# Editing a nanobody against an RHS repeat protein

The target is an RHS repeat protein from Leptolyngbya sp. SIO1E4.

Target sequence, possibly a single domain: MFTRTEYTRDGRIKARIDERGNPTEYRYDAVGHLTEMIYADDTPNNLSDKPRMTVTYDAAGRRMAETDALGYTTRYLYEELGRVTETHFL

Starting nanobody, numbered sequentially along the chain: QVQLQESGGGLVQAGGSLRLSCAASGSNPLVFEMGWYRQAPGKQRELVAHSAIPPRINYADSVKGRFTISRDNAKNTVYLQMNSLKPEDTAVYYCNALALNSANQLREYWGQGTQVTVSS

This is the structural model for those sequences.
Amino acid sequence: MFTRTEYTRDGRIKARIDERGNPTEYRYDAVGHLTEMIYADDTPNNLSDKPRMTVTYDAAGRRMAETDALGYTTRYLYEELGRVTETHFL
Amino acid sequence: QVQLQESGGGLVQAGGSLRLSCAASGSNPLVFEMGWYRQAPGKQRELVAHSAIPPRINYADSVKGRFTISRDNAKNTVYLQMNSLKPEDTAVYYCNALALNSANQLREYWGQGTQVTVSS
Repeated sequence: MFTRTEYTRDGRIKARIDERGNPTEYRYDAVGHLTEMIYADDTPNNLSDKPRMTVTYDAAGRRMAETDALGYTTRYLYEELGRVTETHFL
Repeated sequence: QVQLQESGGGLVQAGGSLRLSCAASGSNPLVFEMGWYRQAPGKQRELVAHSAIPPRINYADSVKGRFTISRDNAKNTVYLQMNSLKPEDTAVYYCNALALNSANQLREYWGQGTQVTVSS
């Protein structure tokens, strides 16, 4: 199995390429937080059709939720000191 | 920072079994990929088994049918069940992960390795 990693100009992971040449692509917001992971699969390459995970952040920049390719959402709740107090799988 | 801790290595007779574990720890890591690599003396490190989200599992040809990778996503832990072990499986086994750390940076992490020795 041969894998490789492609990087953005500022050094963030842009893609991970599997042995068949199919990329898992990573997208970032303007401040550099990961917002999407677009999965490698065997289907024709059309970004609107590709399964993906999405990640959202609260105003403090903490990870608030991620939604998998099937639409299931994991939510994070934070205590006053910034530690995760609850993880909800939906 | 994300840290990877392997366990479960050891000495086993040929035909035996071992189960390796690797836990990713840190402040709220989100782990996308986990895998096992191995390196025998004088050889290059090679992929053994790899698991991603959504589930996409790959094995080296030399271990297909004998080794099984699995994950417990709630614990950020990956396992490698190694059955029908052979002397050529002798190597240091390394855990690898691709994860968001607490600063929401996507990074690749490596464990320090666990020795597996298969006696004939």

Every structure and binding outcome here is computed, and none is measured.

## L106F

Binder L106, in CDR3, rests against target I13 and Y26. The way I see it, L106F is a predicted loss for binding. The ring keeps both partners and reaches target L34, but binder L98 loses target Y26 and binder N104 loses target H33. The extra bulk probably displaces its neighbors.

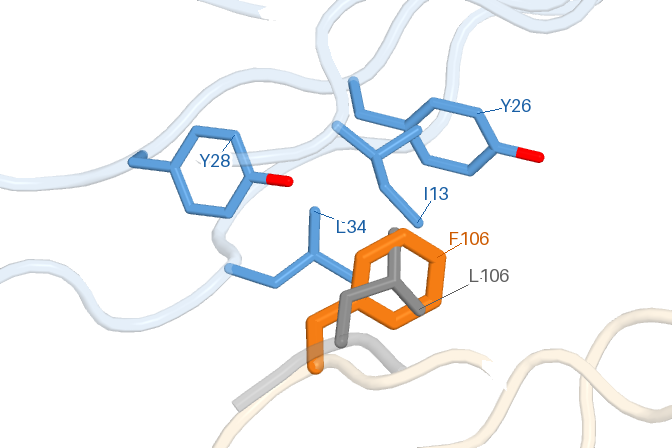
L106F beside target I13, Y26, Y28 and L34, with the old side chain gray, the new one orange and target residues blue. Throughout, dashed lines are the polar contacts of just the one model drawn; only those that persist from model to model count as bonds in the text.

## A52W

Binder A52, in CDR2, makes no lasting contact. Modelled binding of the A52W variant shows a gain over the parent sequence, and the edit is carried forward. Tryptophan reaches target T24, plausibly covering surface that a methyl group cannot.

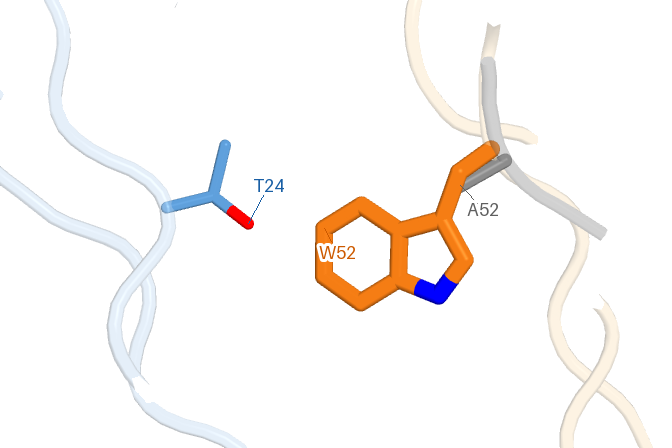
A52W with target T24.

## N28Y

Binder N28, in CDR1, hydrogen-bonds to target R63 through both backbone and side chain. As a result of N28Y, predicted affinity is neither gained nor lost, so asparagine stays. The backbone bond survives, and ring contacts with target Y76, Y78 and V84 may offset the missing side-chain bond.

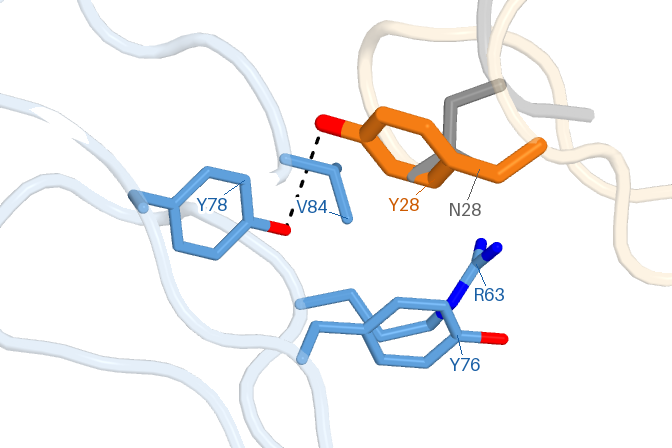
N28Y among target R63, Y76, Y78 and V84.

## F32A

Binder F32, in CDR1, lies on target L34, M37 and M53. I read F32A as a non-event for predicted binding, and it is not kept. Alanine retains only M37. New contacts elsewhere, including binder L98 against target I13, may compensate.

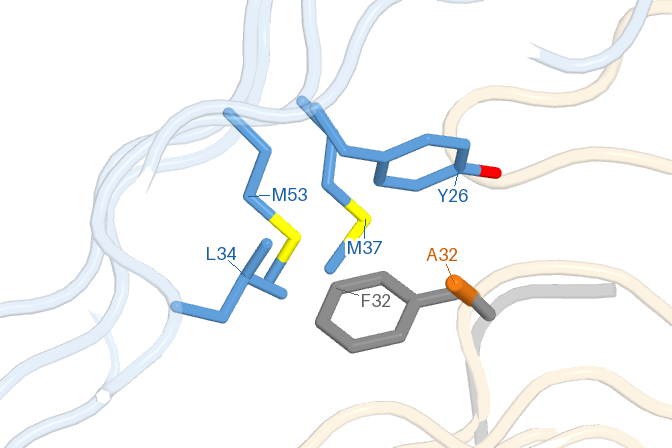
F32A near target Y26, L34, M37 and M53.

## N104F

Binder N104, in CDR3, touches target H33 and Y57 and hydrogen-bonds to target R63 and the G61 backbone. For the N104F candidate, computed binding falls relative to the parent sequence. The ring meets target H33, G61 and R62, but this packing apparently cannot repay the lost hydrogen bonds.

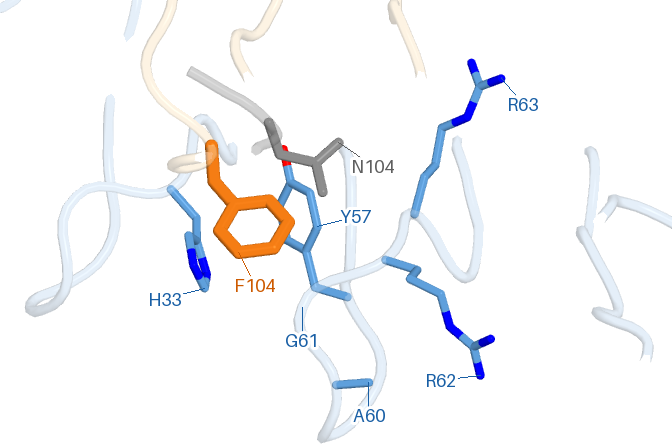
N104F with target H33, Y57, G61, R62 and R63.

## P54R

Binder P54, in CDR2, leans on target Y39. P54R leaves expected affinity about where it was, and proline remains. Arginine also meets Y39 but finds no salt bridge. Binder I53 trades its backbone bond to Y39 for packing against target M37 and Y39, perhaps an even exchange.

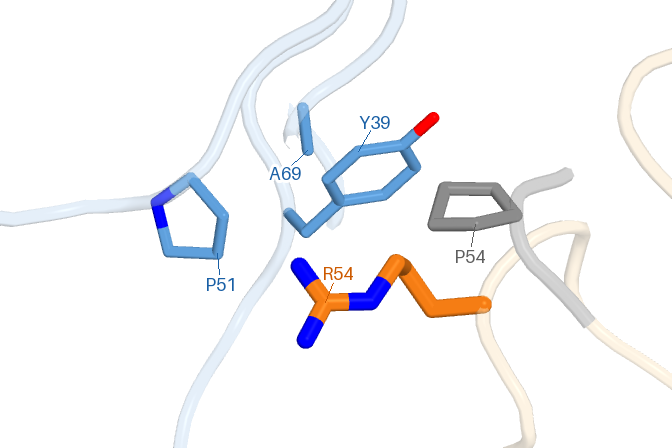
P54R beside target Y39, P51 and A69.

## I53F

Binder I53, in CDR2, hydrogen-bonds through its backbone to target Y39. As I see it, I53F makes little difference to predicted binding, and the parent sequence stands. The bond disappears while the ring finds target M53, so nonpolar contact may substitute for it.

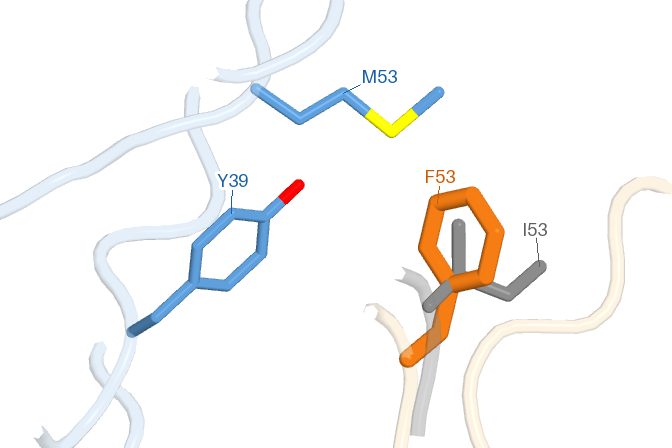
I53F with target Y39 and M53.

## L30R and W52A

Binder L30, in CDR1, contacts target R63 and E66, while binder W52 covers target T24. With L30R and W52A together, modelled binding is at parity with the parent sequence, which is retained. Arginine adds a salt bridge to E66, and alanine gives up T24. Since tryptophan alone is favorable, the arginine probably makes up for its removal.

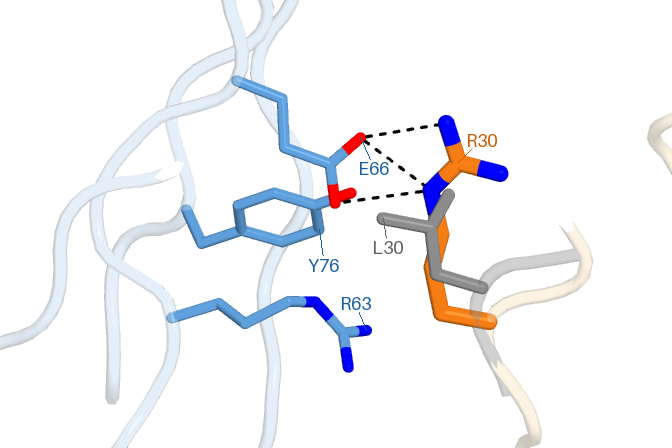
L30R near target R63, E66 and Y76.

## N28S

Binder N28 still holds target R63 by backbone and side chain. With N28S, predicted affinity neither rises nor falls appreciably, and the edit is set aside. Serine, like tyrosine, preserves the backbone bond, suggesting that the side-chain amide is dispensable in this pose.

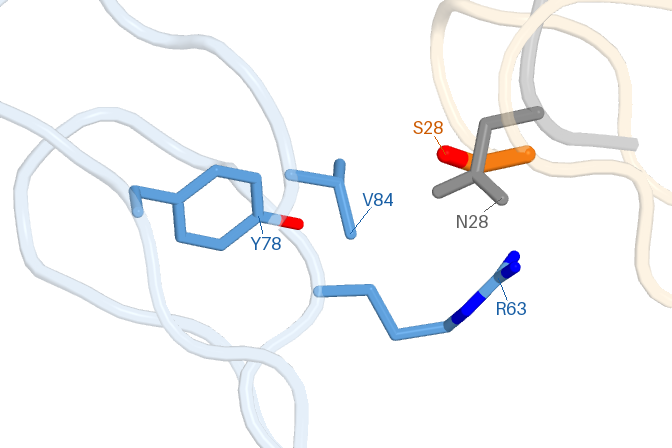
N28S beside target R63, Y78 and V84.

## L98N

Binder L98, in CDR3, sits against target R16 and Y26. To my eye, L98N is a large predicted loss for binding. Asparagine only grazes target I13, R16 and Y26, and a new hydrogen bond from binder N58 to target E19 does not rescue it. A small polar amide seems a poor replacement for leucine's hydrocarbon packing.

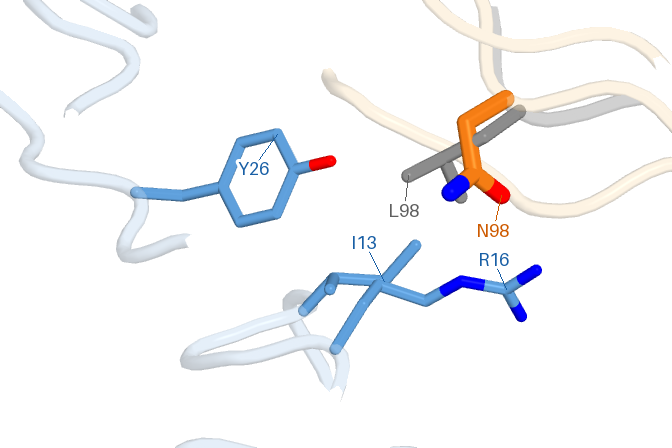
L98N with target I13, R16 and Y26.

## I53L

Binder I53 still meets target Y39 through a backbone hydrogen bond. Computed binding of the I53L candidate is level with the parent sequence, so isoleucine stays. Leucine trades that bond for contact with target M37 and Y39, and binder R56 gains a hydrogen bond to target T24. These changes seem to balance.

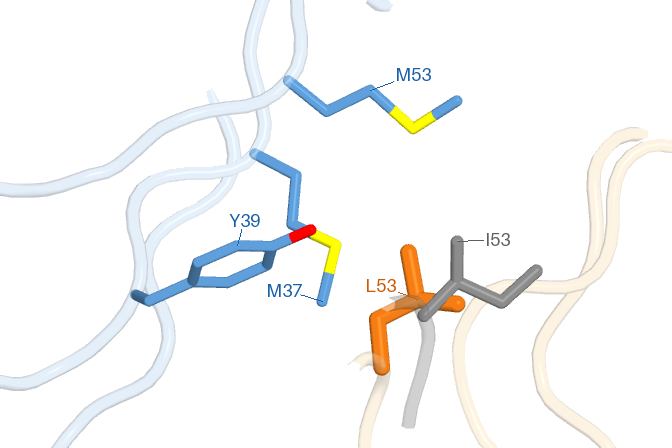
I53L near target M37, Y39 and M53.

## L30R and N104G

Binder L30 touches target R63 and E66, and binder N104 engages target H33, Y57, G61 and R63. As a result of L30R with N104G, predicted affinity is gained, and this candidate becomes the parent sequence.

Arginine forms a salt bridge with E66, glycine hydrogen-bonds backbone to backbone with target L34, and the nanobody shifts. Binder W52 now reaches target T3 and I17, and binder N28 bonds to target Y78. In exchange, binder E33, I53 and E108 lose polar links to target Y26, Y39 and R16, respectively. Charge pairing and glycine's backbone freedom may both help, but their shares cannot be separated.

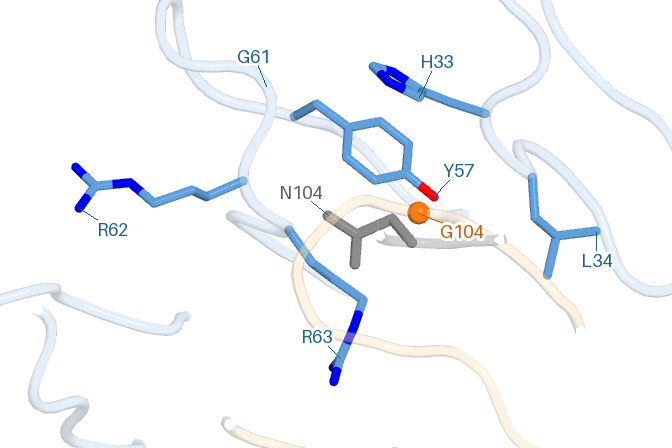
N104G among target H33, L34, Y57, G61, R62 and R63.

## R30P

Binder R30 lies against target E66 and pairs with its charge. In my reading, R30P is a large loss for predicted binding. Proline touches only target R63, the salt bridge is gone, and the nanobody moves again. Binder N28 leaves target Y76 and Y78, and hydrogen bonds gained elsewhere do not compensate. Besides removing the charge, proline's rigid ring may distort CDR1.

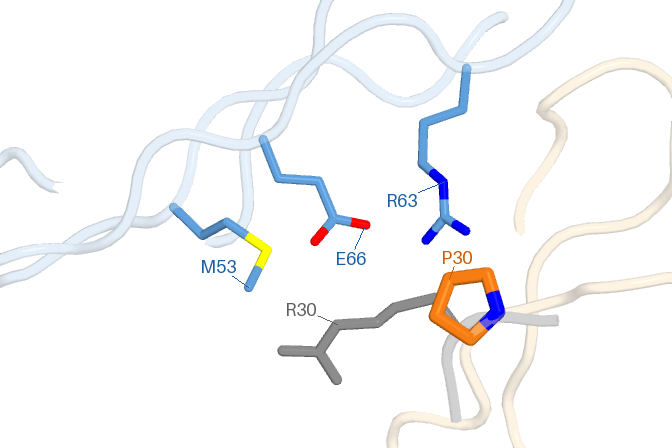
R30P with target M53, R63 and E66.

## I53P

In the current parent sequence, binder I53 rests on target M37 and Y39. When binding is modelled for I53P, the result is a gain, and the edit is carried forward. Proline keeps both partners, binder F32 adds target Y26, and binder R56 forms a salt bridge with target E19, though it also nears the like charge of target R20. Because position 53 finds no new partner, the benefit may come from a better-shaped CDR2 loop.

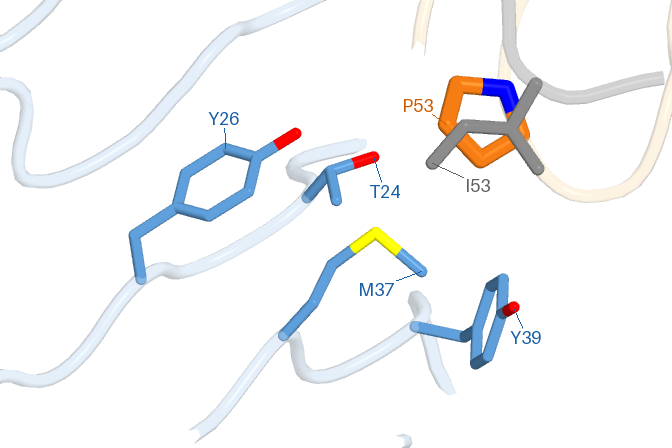
I53P beside target T24, Y26, M37 and Y39.

## E33D and S102K

Binder E33, in CDR1, forms a salt bridge with target R16, and binder S102, in CDR3, bonds backbone to backbone with target R63. With E33D and S102K together, expected affinity drops, and neither is kept. Both interactions survive, and lysine adds contact with target R62 and Y78. Elsewhere, binder E108 regains its salt bridge to target R16, while binder R56 loses its own to target E19. These mixed changes neither explain the loss nor single out one edit.

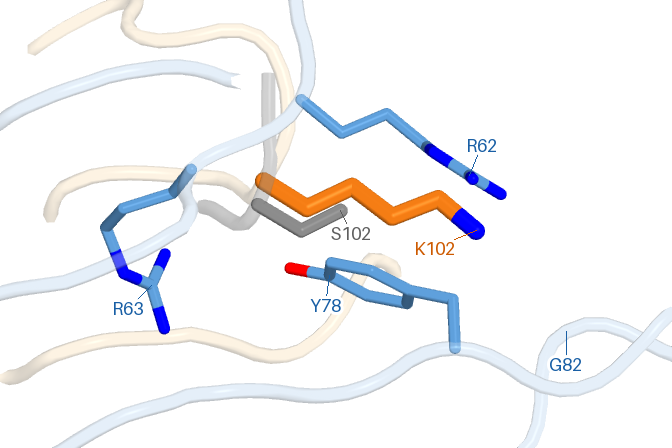
S102K near target R62, R63, Y78 and G82.

## L98W

Binder L98 remains against target R16 and Y26. The way I see it, L98W is a large loss for computed binding. Tryptophan meets target I13 and R16 but leaves Y26, and binder R56 loses its salt bridge to target E19. Taken with the asparagine result, this suggests that the site selects for shape as well as nonpolar character.

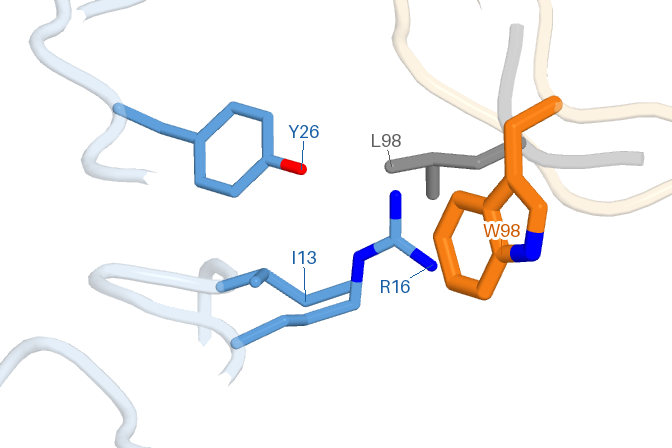
L98W with target I13, R16 and Y26.

## R30L and F32L

Binder R30 pairs with target E66, and binder F32 spans target Y26, L34, M37 and M53. For R30L with F32L, predicted binding shows a loss relative to the parent sequence. Binder L30 touches target M53 and E66 without a salt bridge, while binder L32 keeps only M37 and M53. The earlier tolerance of F32A hints that the missing charge matters more, but that was in a different pose, and neither edit is isolated here.

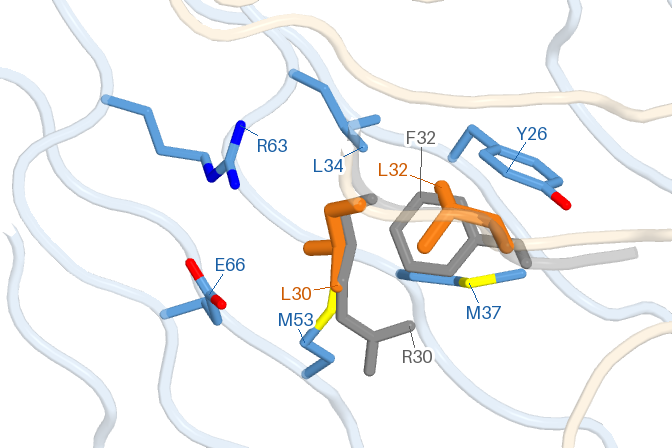
R30L and F32L among target Y26, L34, M37, M53, R63 and E66.

## The resulting design

The best design carries L30R, A52W, I53P and N104G. It is predicted to bind far better than the starting nanobody, and its interface is modelled with confidence.

Final sequence: QVQLQESGGGLVQAGGSLRLSCAASGSNPRVFEMGWYRQAPGKQRELVAHSWPPPRINYADSVKGRFTISRDNAKNTVYLQMNSLKPEDTAVYYCNALALNSAGQLREYWGQGTQVTVSS

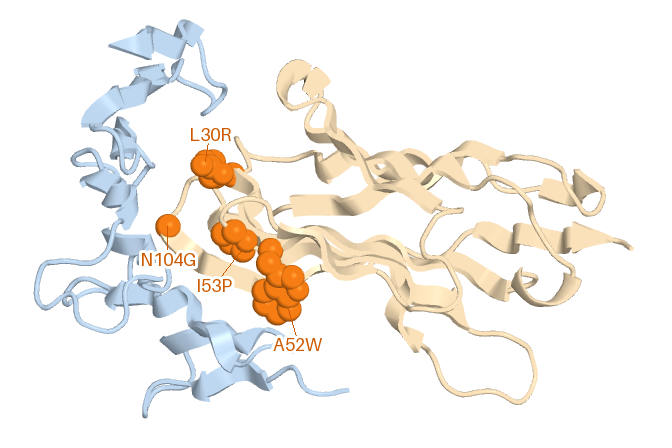
The final complex, with the target pale blue, the binder pale orange and the side chains that differ from the start as orange spheres.

## What this target wants from a binder

The predictions favor well-fitted nonpolar side chains around target Y26. Leucine suits binder position 98, against target R16 and Y26, and position 106, against target I13 and Y26. Binder F32 and L100 extend this packing across target L34, although position 32 tolerates alanine in the earlier pose.

Around that patch, they favor complementary charges: arginine at binder position 30 for target E66, an acid at 33 for target R16, and arginine at 56 for target D18 and E19, the last two inferred from contacts only. In CDR2 they prefer a large aromatic at 52 and proline at 53. Backbone hydrogen bonds tie binder N28 and residues 100 to 102 to target R63, and binder G104, adopted together with R30, to target L34.

The predictions argue most strongly against asparagine or tryptophan at binder position 98 and proline at 30, and they also disfavor phenylalanine at 104 or 106.